Nanobody substitutions against a Novosphingopyxis ACT domain-containing protein

The target is an ACT domain-containing protein from Novosphingopyxis, and the chain used here may be just one domain of it.

Target sequence: MSIQNIRIEFAFAEGALRRLLGVIEARGWAIHSMQMGSDGDRSIMTLSLGPRDGTRKIETLIRQVSRVYGVISAQHIDGATSFIREIPRAAAG

The site lies across two helical stretches of the target. One carries Arg18, Arg19, Gly22, Val23, Ala26 and Arg27, and the other carries Gln64 and Arg67. Adjoining loops add Glu14, Gly15, Val68 and Tyr69.

The binder is a 115-residue nanobody, numbered sequentially rather than by an antibody scheme.

Starting sequence: QVQLQESGGGLVQAGGSLRLSCAASGSISSDDMVTWYRQAPGKQREWVATMFSEKFIQYASSVEGRFTLSRDNAKNTVYLQMNSLKPEDTAVYYCNLDTDDDEYWGQGTQVTVSS

A model of the two together, with the target as the first chain:
């Protein structure tokens, strides 16, 4: 069972942390460590995860956490996989 | 390739109810996650509810207590029961299915709540 490290950047949004942890555990990942801090208006969370069984793919988890409301990006630190939620440029403007 | 079809939208008076359906062309596994989002004109897409599993469902606070997610695995369909509807619930509602292999979106169903 290998440890996988991920980094999630998210804006303050109702229930975002709770939903992120829900996604991680519901997809069968054990949280070995978690650190979270602020960078301006954003929160950055780094997690060390182990799969509960040998069939779990970290790429799938990255996609799923990136869909949580308020998530800006999610990255697999030990690999090249990352996802950024699409935000309309006009709305961001 | 899985295709999703939302249905059940329409026009309803405030205080009324609608049930949205999200039907998948293939089997929905117990590990698949289903999310409903909504988008009103001129606004950003808003999270409504996610079913992580049969026992683990989360709702946005704006809908908690009024909306209920459920699943019928025999029909490969997820339902969003919407009660006590308000004009601010007016939006296009989108179903998202996230599987181990890929992510799928429906095309949306319009819900319009008149006062």
């Amino acid at each position: 069972m290998s440890i996988q490290n991920i980094r999630i950047e998210f804006a303050f949004a109702e229930g975002a942390l709770r939903r992120l942890l829900g996604v991680i555990e519901a997809r069968g990942w054990a949280i070995h460590s978690m650190q979270m801090g602020s960078d301006g208006d954003r929160s950055i969370m780094t997690l060390s995860l182990g799969p509960r069984d040998g069939t779990r793919k970290i790429e799938t988890l990255i996609r799923q956490v990136s869909r949580v409301y308020g998530v800006i990006s999610a990255q697999h630190i030990d690999g090249a996989t990352s996802f950024i939620r699409e935000i309309p440029r006009a709305a961001a403007g | 390739q899985v295709q999703l079809q939302e249905s059940g939208g329409g026009l309803v008076q405030a205080g009324g109810s609608l049930r949205l359906s999200c039907a998948a062309s293939g089997s929905i596994s117990s590990d698949d996650m289903v999310t409903w989002y909504r988008q009103a004109p001129g606004k950003q897409r808003e999270w409504v509810a996610t079913m992580f599993s049969e026992k683990f469902i989360q709702y946005a606070s704006s809908v908690e207590g009024r909306f209920t997610l459920s699943r019928d695995n025999a029909k490969n369909t997820v339902y969003l029961q919407m009660n006590s509807l308000k004009p601010e619930d007016t939006a296009v509602y989108y179903c998202n299915l996230d599987t181990d292999d890929d992510e799928y979106w429906g095309q949306g169903t319009q819900v319009t709540v008149s006062s």

Every structure and binding outcome below is a prediction from a modelled interface, not a measurement. Each mutant is built on, and compared with, the best design so far, called the baseline. Substitutions always refer to the binder. The first baseline is the starting design, which has no reliably modelled position on the target.

The first mutant combines F52L in CDR2 with T99R in CDR3, and its predicted hold on the target is looser. Neither it nor the baseline docks convincingly, so contacts cannot explain the difference. Both substitutions are dropped.

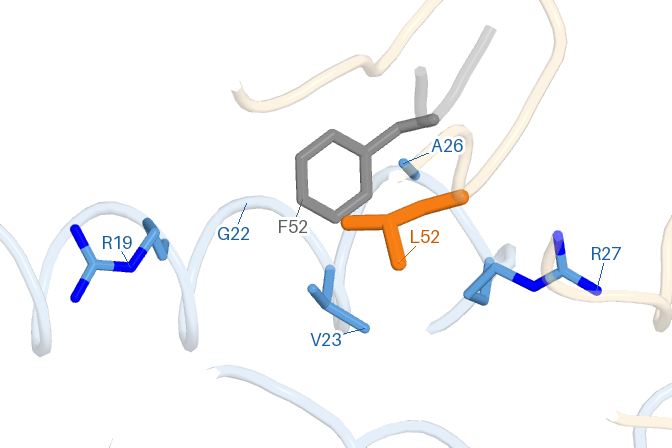
F52L is shown near target Arg19, Gly22, Val23, Ala26 and Arg27, with the old side chain gray, the new one orange and target residues blue. Only one of the repeated predictions is pictured each time, with dashes for its possible hydrogen bonds; the text counts only contacts that most of the models share.

Should the binder carry E103N in CDR3, its affinity is expected to rise. The complex now takes on a credible arrangement, with Asn103 at the edge of target Arg67. Removing a negative charge beside an arginine is not an obvious way to help, and so faint a contact does not explain the gain. E103N joins the baseline.

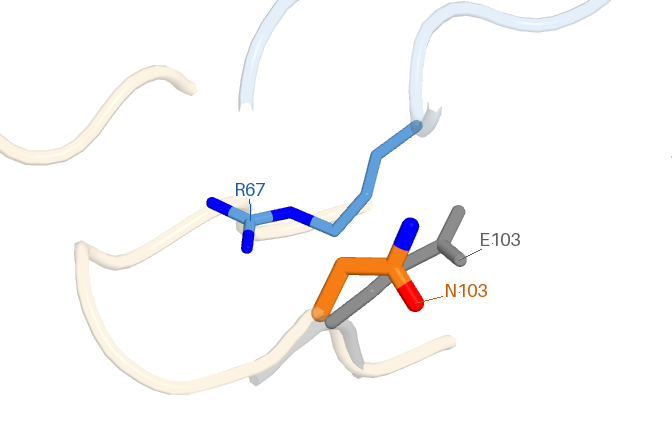
E103N is shown beside target Arg67, with the old binder overlaid on the new pose.

For F52L with N103S, the predicted verdict is neutral. Phe52 lies against target Arg19 and Gly22, while the smaller leucine reaches only Gly22. Ser103 sits more closely against Arg67 than the asparagine does. Elsewhere, binder Asp102 gains a salt bridge to Arg67, and binder Tyr59 loses a backbone hydrogen bond to Arg18. These gains and losses may cancel, and the baseline is unchanged.

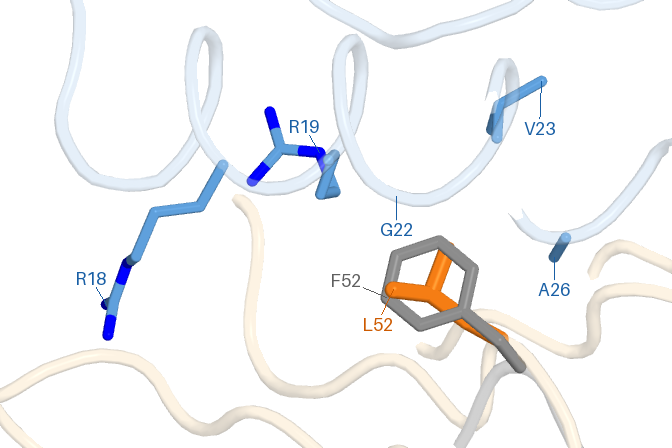
F52L is shown with target Arg18, Arg19, Gly22, Val23 and Ala26.

Q58L in CDR2 with D102G in CDR3 produces predicted binding equivalent to the baseline's. Leucine rests against target Arg18 as the glutamine does, although the backbone hydrogen bond from binder Tyr59 to that arginine disappears. Asp102 only grazes Arg67 in this baseline, as does the glycine, so there is probably little to lose there. Neither substitution is kept.

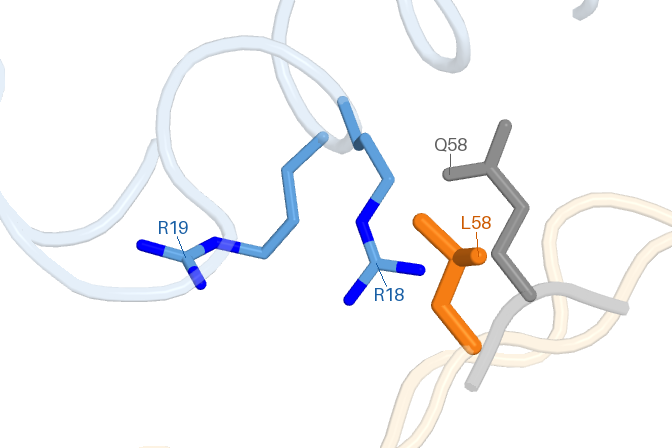
Q58L is shown with target Arg18 and Arg19.

With F56I in CDR2, the modelled grip loosens. Phe56 merely brushes target Gly22, yet the isoleucine mutant has no dependable docking position. That small contact hardly accounts for the loss. Isoleucine branches close to the backbone and might suit the loop less well, but this is conjecture. Phe56 stays.

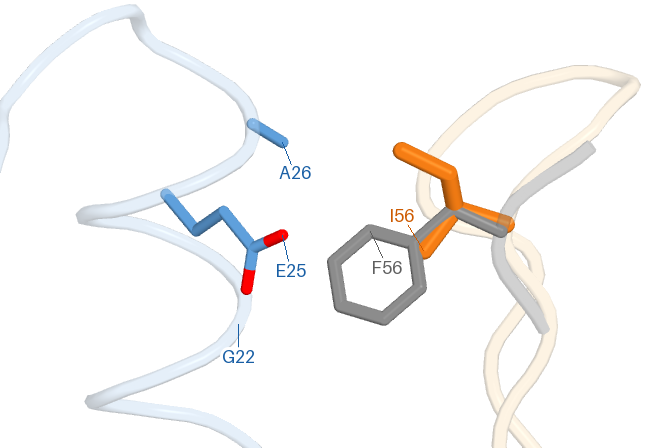
F56I is shown near target Gly22, Glu25 and Ala26, with the mutant overlaid on the earlier pose.

If CDR3 carries D98T and D101S, predicted affinity falls sharply. In the baseline, Asp98 forms a salt bridge with target Arg67 and Asp101 lightly touches the same residue. The mutant cannot be placed with confidence. Taking two negative charges away from an arginine-rich surface is a plausible cause, though the pair does not show which matters more. Both aspartates are retained.

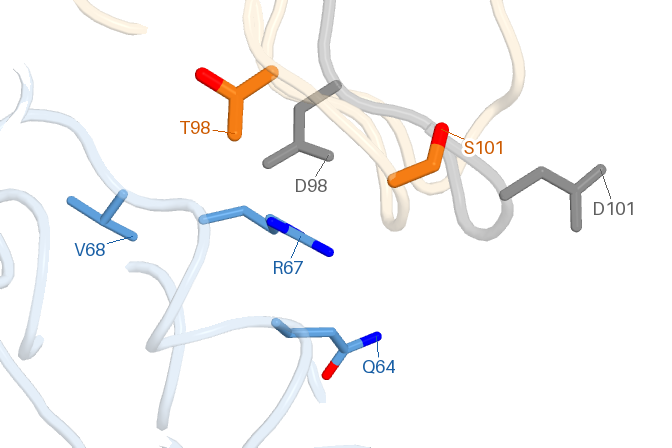
D98T and D101S are shown with target Gln64, Arg67 and Val68.

The verdict on I28L in CDR1 is a predicted gain. Neither isoleucine nor leucine makes a lasting contact with the target here, so any benefit is presumably indirect, perhaps through the shape of the loop. I28L is carried forward.

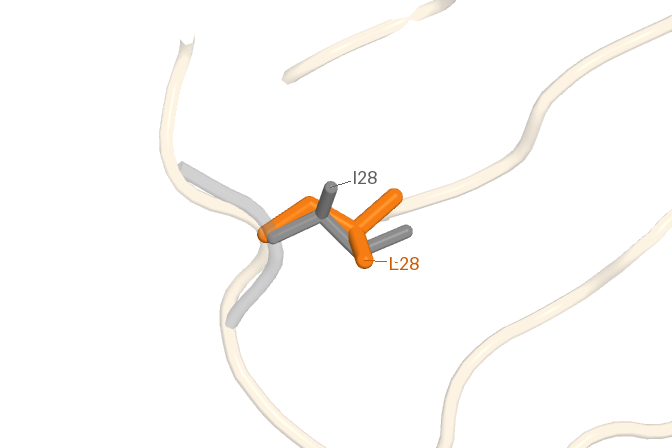
I28L is shown with the old binder overlaid on the new pose and no target residue close enough to draw.

M33Y in CDR1 with D101W in CDR3 gives much looser predicted binding than the baseline. Met33 covers target Gly22 and Val23, whereas tyrosine leaves Gly22 and extends over Val23, Ala26 and Arg27. Trp101 makes a backbone hydrogen bond to Arg67, which the aspartate only skims. The new contacts do not explain the loss. Two large rings may fit poorly, or the missing charge may matter, and the pair is discarded.

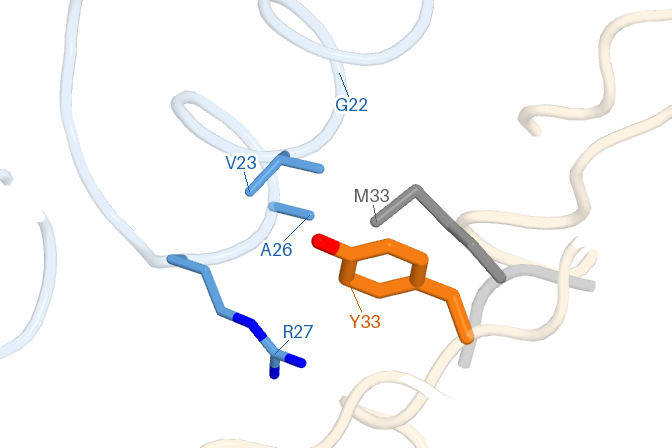
M33Y is shown with target Gly22, Val23, Ala26 and Arg27.

Changing CDR2 by F52M and Q58F tightens the predicted hold. Phe52 touches target Arg18, Arg19 and Gly22, and methionine keeps the latter two. Phe58 gives up the glutamine's hydrogen bond to Arg18 but lies against both Arg18 and Arg19. Binder Met33 and Thr50 also come to rest against Arg19, while framework Trp47 loses contact with Arg18.

Arginine offers a hydrocarbon stem and a flat charged head, both good partners for an aromatic ring. Closer enclosure of Arg19 may therefore underlie the gain, although neither substitution can be credited alone. Both enter the baseline.

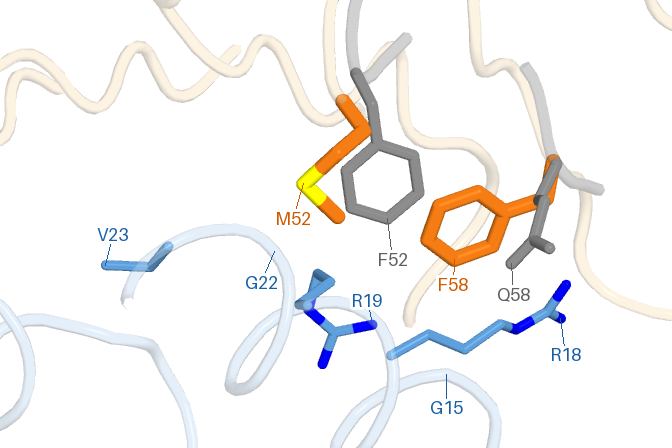
F52M and Q58F are shown with target Gly15, Arg18, Arg19, Gly22 and Val23.

Should the binder take T50A in CDR2 and T99N in CDR3, its affinity is predicted to drop steeply. Thr50 leans on target Arg19, while alanine has no consistent contact. Thr99 makes backbone hydrogen bonds to Arg27 and Arg67, but Asn99 makes one to Arg63, with the binder now docked differently. These contact changes may reflect the overall shift as much as either side chain. The baseline stands.

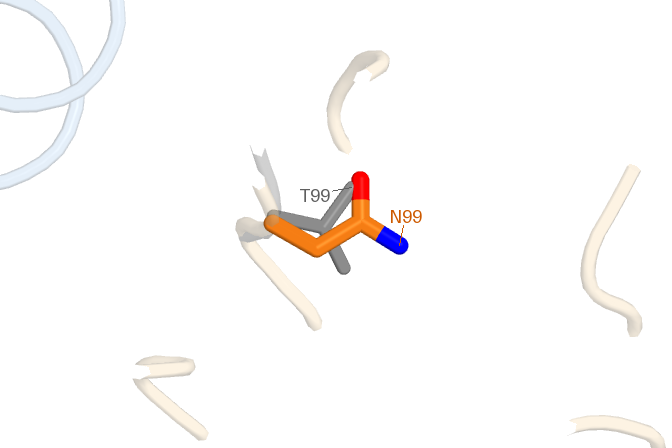
T99N is shown with the old binder overlaid on the new pose and no target residue close enough to draw.

D98R is judged a large predicted loss. In the current baseline, Asp98 holds target Arg27 through both a salt bridge and a backbone hydrogen bond. With arginine in its place, no reliable complex emerges. Charge reversal is the likely reason, since it removes an attraction and puts a long positive side chain near the target's own arginines. Asp98 is kept.

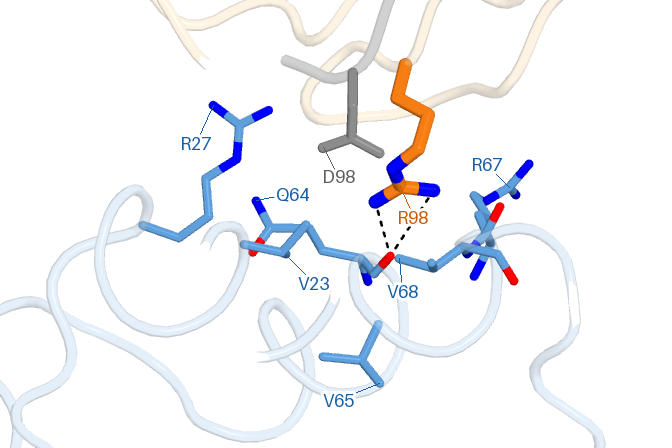
D98R is shown with target Val23, Arg27, Gln64, Val65, Arg67 and Val68.

T50R together with D101N produces far weaker modelled binding than the baseline. The contact of Thr50 with target Arg19 and the marginal one of Asp101 with Arg67 give way to an uncertain placement. An arginine at 50 would plausibly crowd and repel Arg19, but the mutant also loses a negative charge at 101, so the cause is unresolved. Neither substitution is adopted.

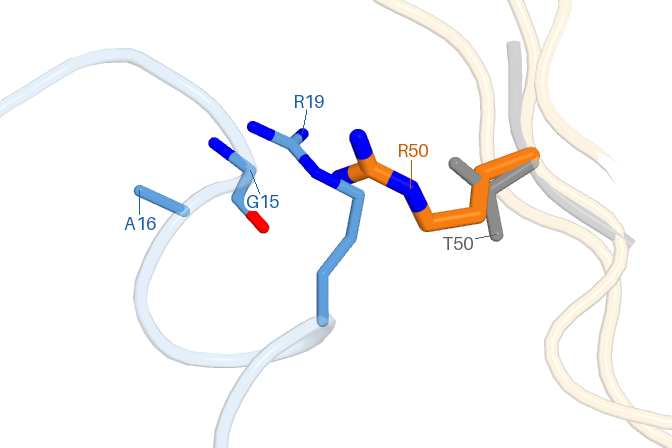
T50R is shown near target Gly15, Ala16 and Arg19, with the mutant overlaid on the earlier pose.

The effect of T35Q, in CDR1, is a looser predicted hold. Threonine and glutamine both make only glancing contact with target Arg19, but in the mutant binder Thr50 no longer rests against that arginine. The longer glutamine may disturb the fit around Arg19 while adding nothing of its own. Thr35 remains.

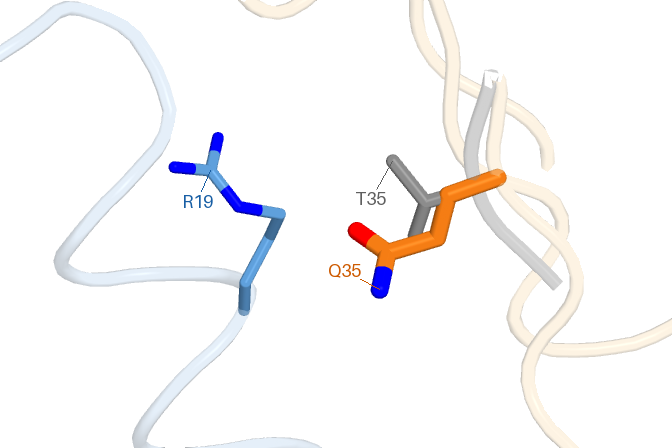
T35Q is shown with target Arg19.

If the binder carries D102G alone, its expected affinity falls a long way. Asp102 forms a salt bridge with target Arg67 in this baseline, whereas Gly102 just brushes Arg63 in a different docking arrangement. The same substitution appears in a neutral pair earlier, when Asp102 has no such bridge. The cost of removing a residue thus seems to depend on its role in the particular design. Asp102 stays.

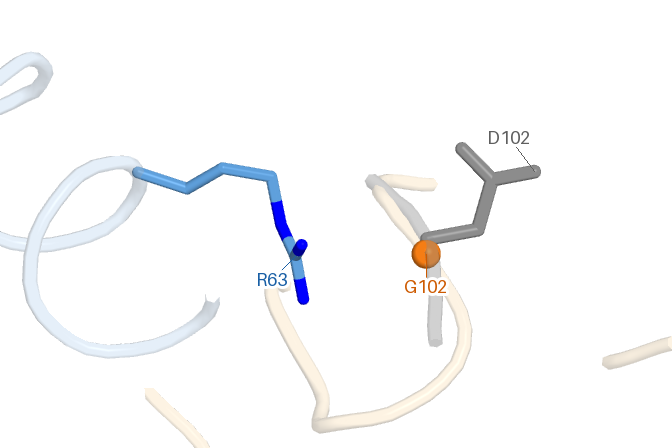
D102G is shown near target Arg63, with the old binder overlaid on the new pose.

For F58Q with N103E, the computed verdict is a heavy loss. These restore two starting residues. Phe58 lies against target Arg18 and Arg19, and Asn103 against Arg67, but the mutant has no trustworthy bound position. This agrees with the earlier gains involving both positions, without separating their shares, and the reversions are dropped.

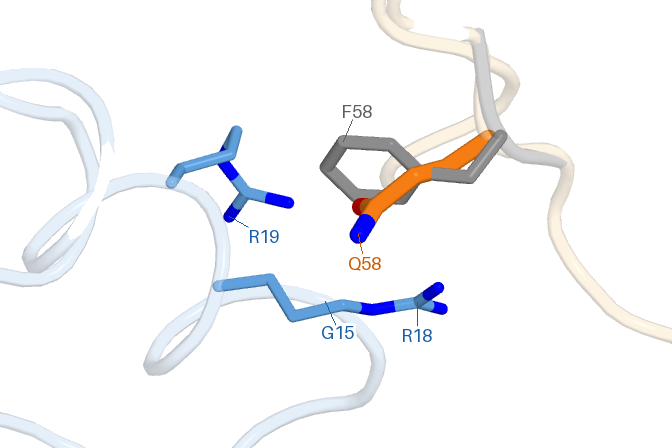
F58Q is shown near target Gly15, Arg18 and Arg19, with the mutant overlaid on the earlier pose.

T99N with D102Y yields looser predicted binding than the baseline. Asn99 keeps the backbone hydrogen bonds to target Arg27 and Arg67, which need no particular side chain. Tyr102 replaces the salt bridge to Arg67 with a faint touch. The lost bridge is the likelier cause, in line with D102G, though a cost from T99N cannot be excluded. Neither is kept.

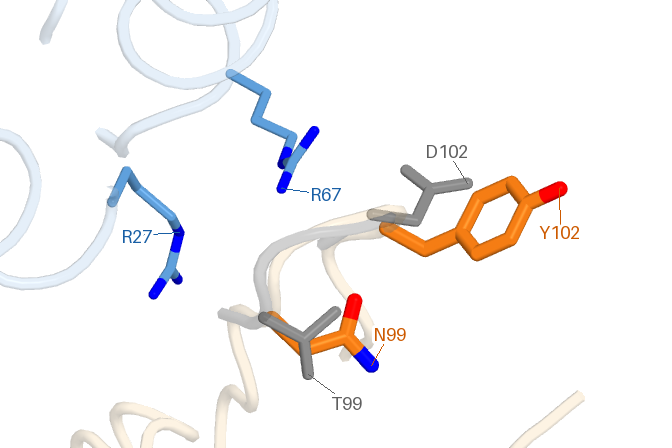
T99N and D102Y are shown with target Arg27 and Arg67.

Introducing M33I in CDR1 and F56S in CDR2 makes the predicted hold tighter. Met33 touches target Arg19 and Val23, while the more compact isoleucine meets only Val23, a good hydrophobic match. Neither Phe56 nor Ser56 is in sustained contact with the target. Binder Asp100 gains a backbone hydrogen bond to Arg67, which suggests that CDR3 settles better, though it is unclear which substitution is responsible. Both join the baseline.

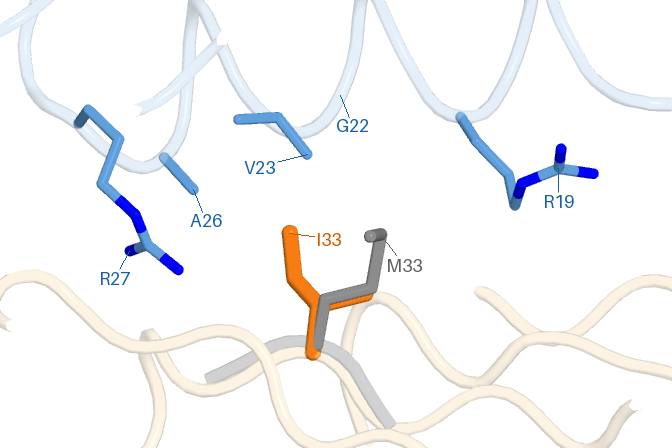
M33I is shown with target Arg19, Gly22, Val23, Ala26 and Arg27.

Should CDR2 carry K55D, affinity is expected to hold steady. Neither residue engages the target consistently. Even against so many arginines, an added negative charge appears to bring little when it has no partner. The substitution is not kept.

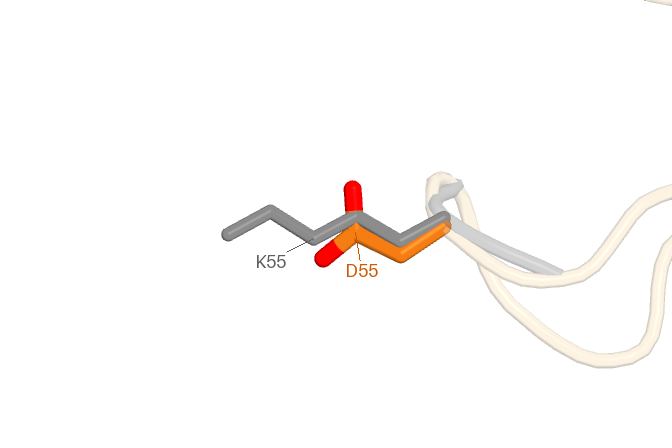
K55D is shown with no target residue close enough to draw.

The predicted verdict on S29R in CDR1 is neutral. Serine and arginine both lack a stable target contact, which probably explains why a positive charge is tolerated here. The baseline is unchanged.

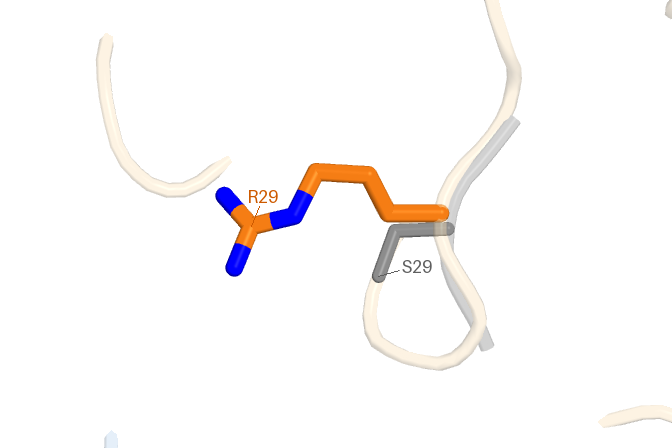
S29R is shown with no target residue close enough to draw.

The best design overall carries I28L, M33I, F52M, F56S, Q58F and E103N. It is predicted to bind far better than the starting design, and its interface is modelled with confidence.

Final sequence: QVQLQESGGGLVQAGGSLRLSCAASGSLSSDDIVTWYRQAPGKQREWVATMMSEKSIFYASSVEGRFTLSRDNAKNTVYLQMNSLKPEDTAVYYCNLDTDDDNYWGQGTQVTVSS

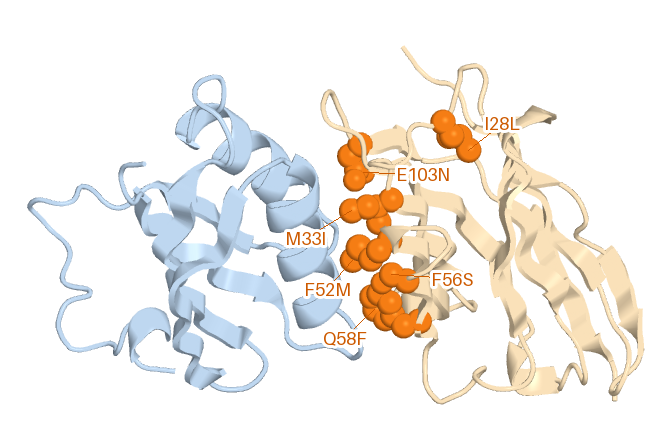
The whole final complex is shown with the target pale blue, the binder pale orange and the side chains that differ from the start as orange spheres.

Against this target, the predictions favor enclosing Arg19 with uncharged side chains. Binder Tyr37, Trp47, Thr50, Met52 and Phe58 all meet it, and Tyr37 adds a hydrogen bond. An aromatic ring at 58 also covers Arg18, flexible Met52 lies over Gly22, and compact, hydrophobic Ile33 meets Val23. The framework extends the interface, although these positions are untested: binder Tyr37, Arg45 and Trp105 lie against target Tyr69, Trp47 reaches Glu14 and Gly15, and Ser61 hydrogen bonds to Glu14.

Around target Arg27 and Arg67, the predictions favor an acidic CDR3. Binder Asp98 and Asp100 form salt bridges with Arg27, and backbone hydrogen bonds link Asp31 and Asp98 to Arg27, Thr99 to Arg67, and Asp100 to Gln64 and Arg67. Asp102 is worth keeping given its earlier bridge to Arg67, though it is not among the final contacts. Position 103 is the exception, where neutral asparagine is preferred to glutamate.

The predictions disfavor a positive charge at 98, a longer side chain such as glutamine at 35, and isoleucine at 56. Replacing Thr50 or Asp101, or putting tyrosine at 33, also fares badly, but only in paired substitutions. Positions 29 and 55 lie outside the interface and tolerate the charge changes tried.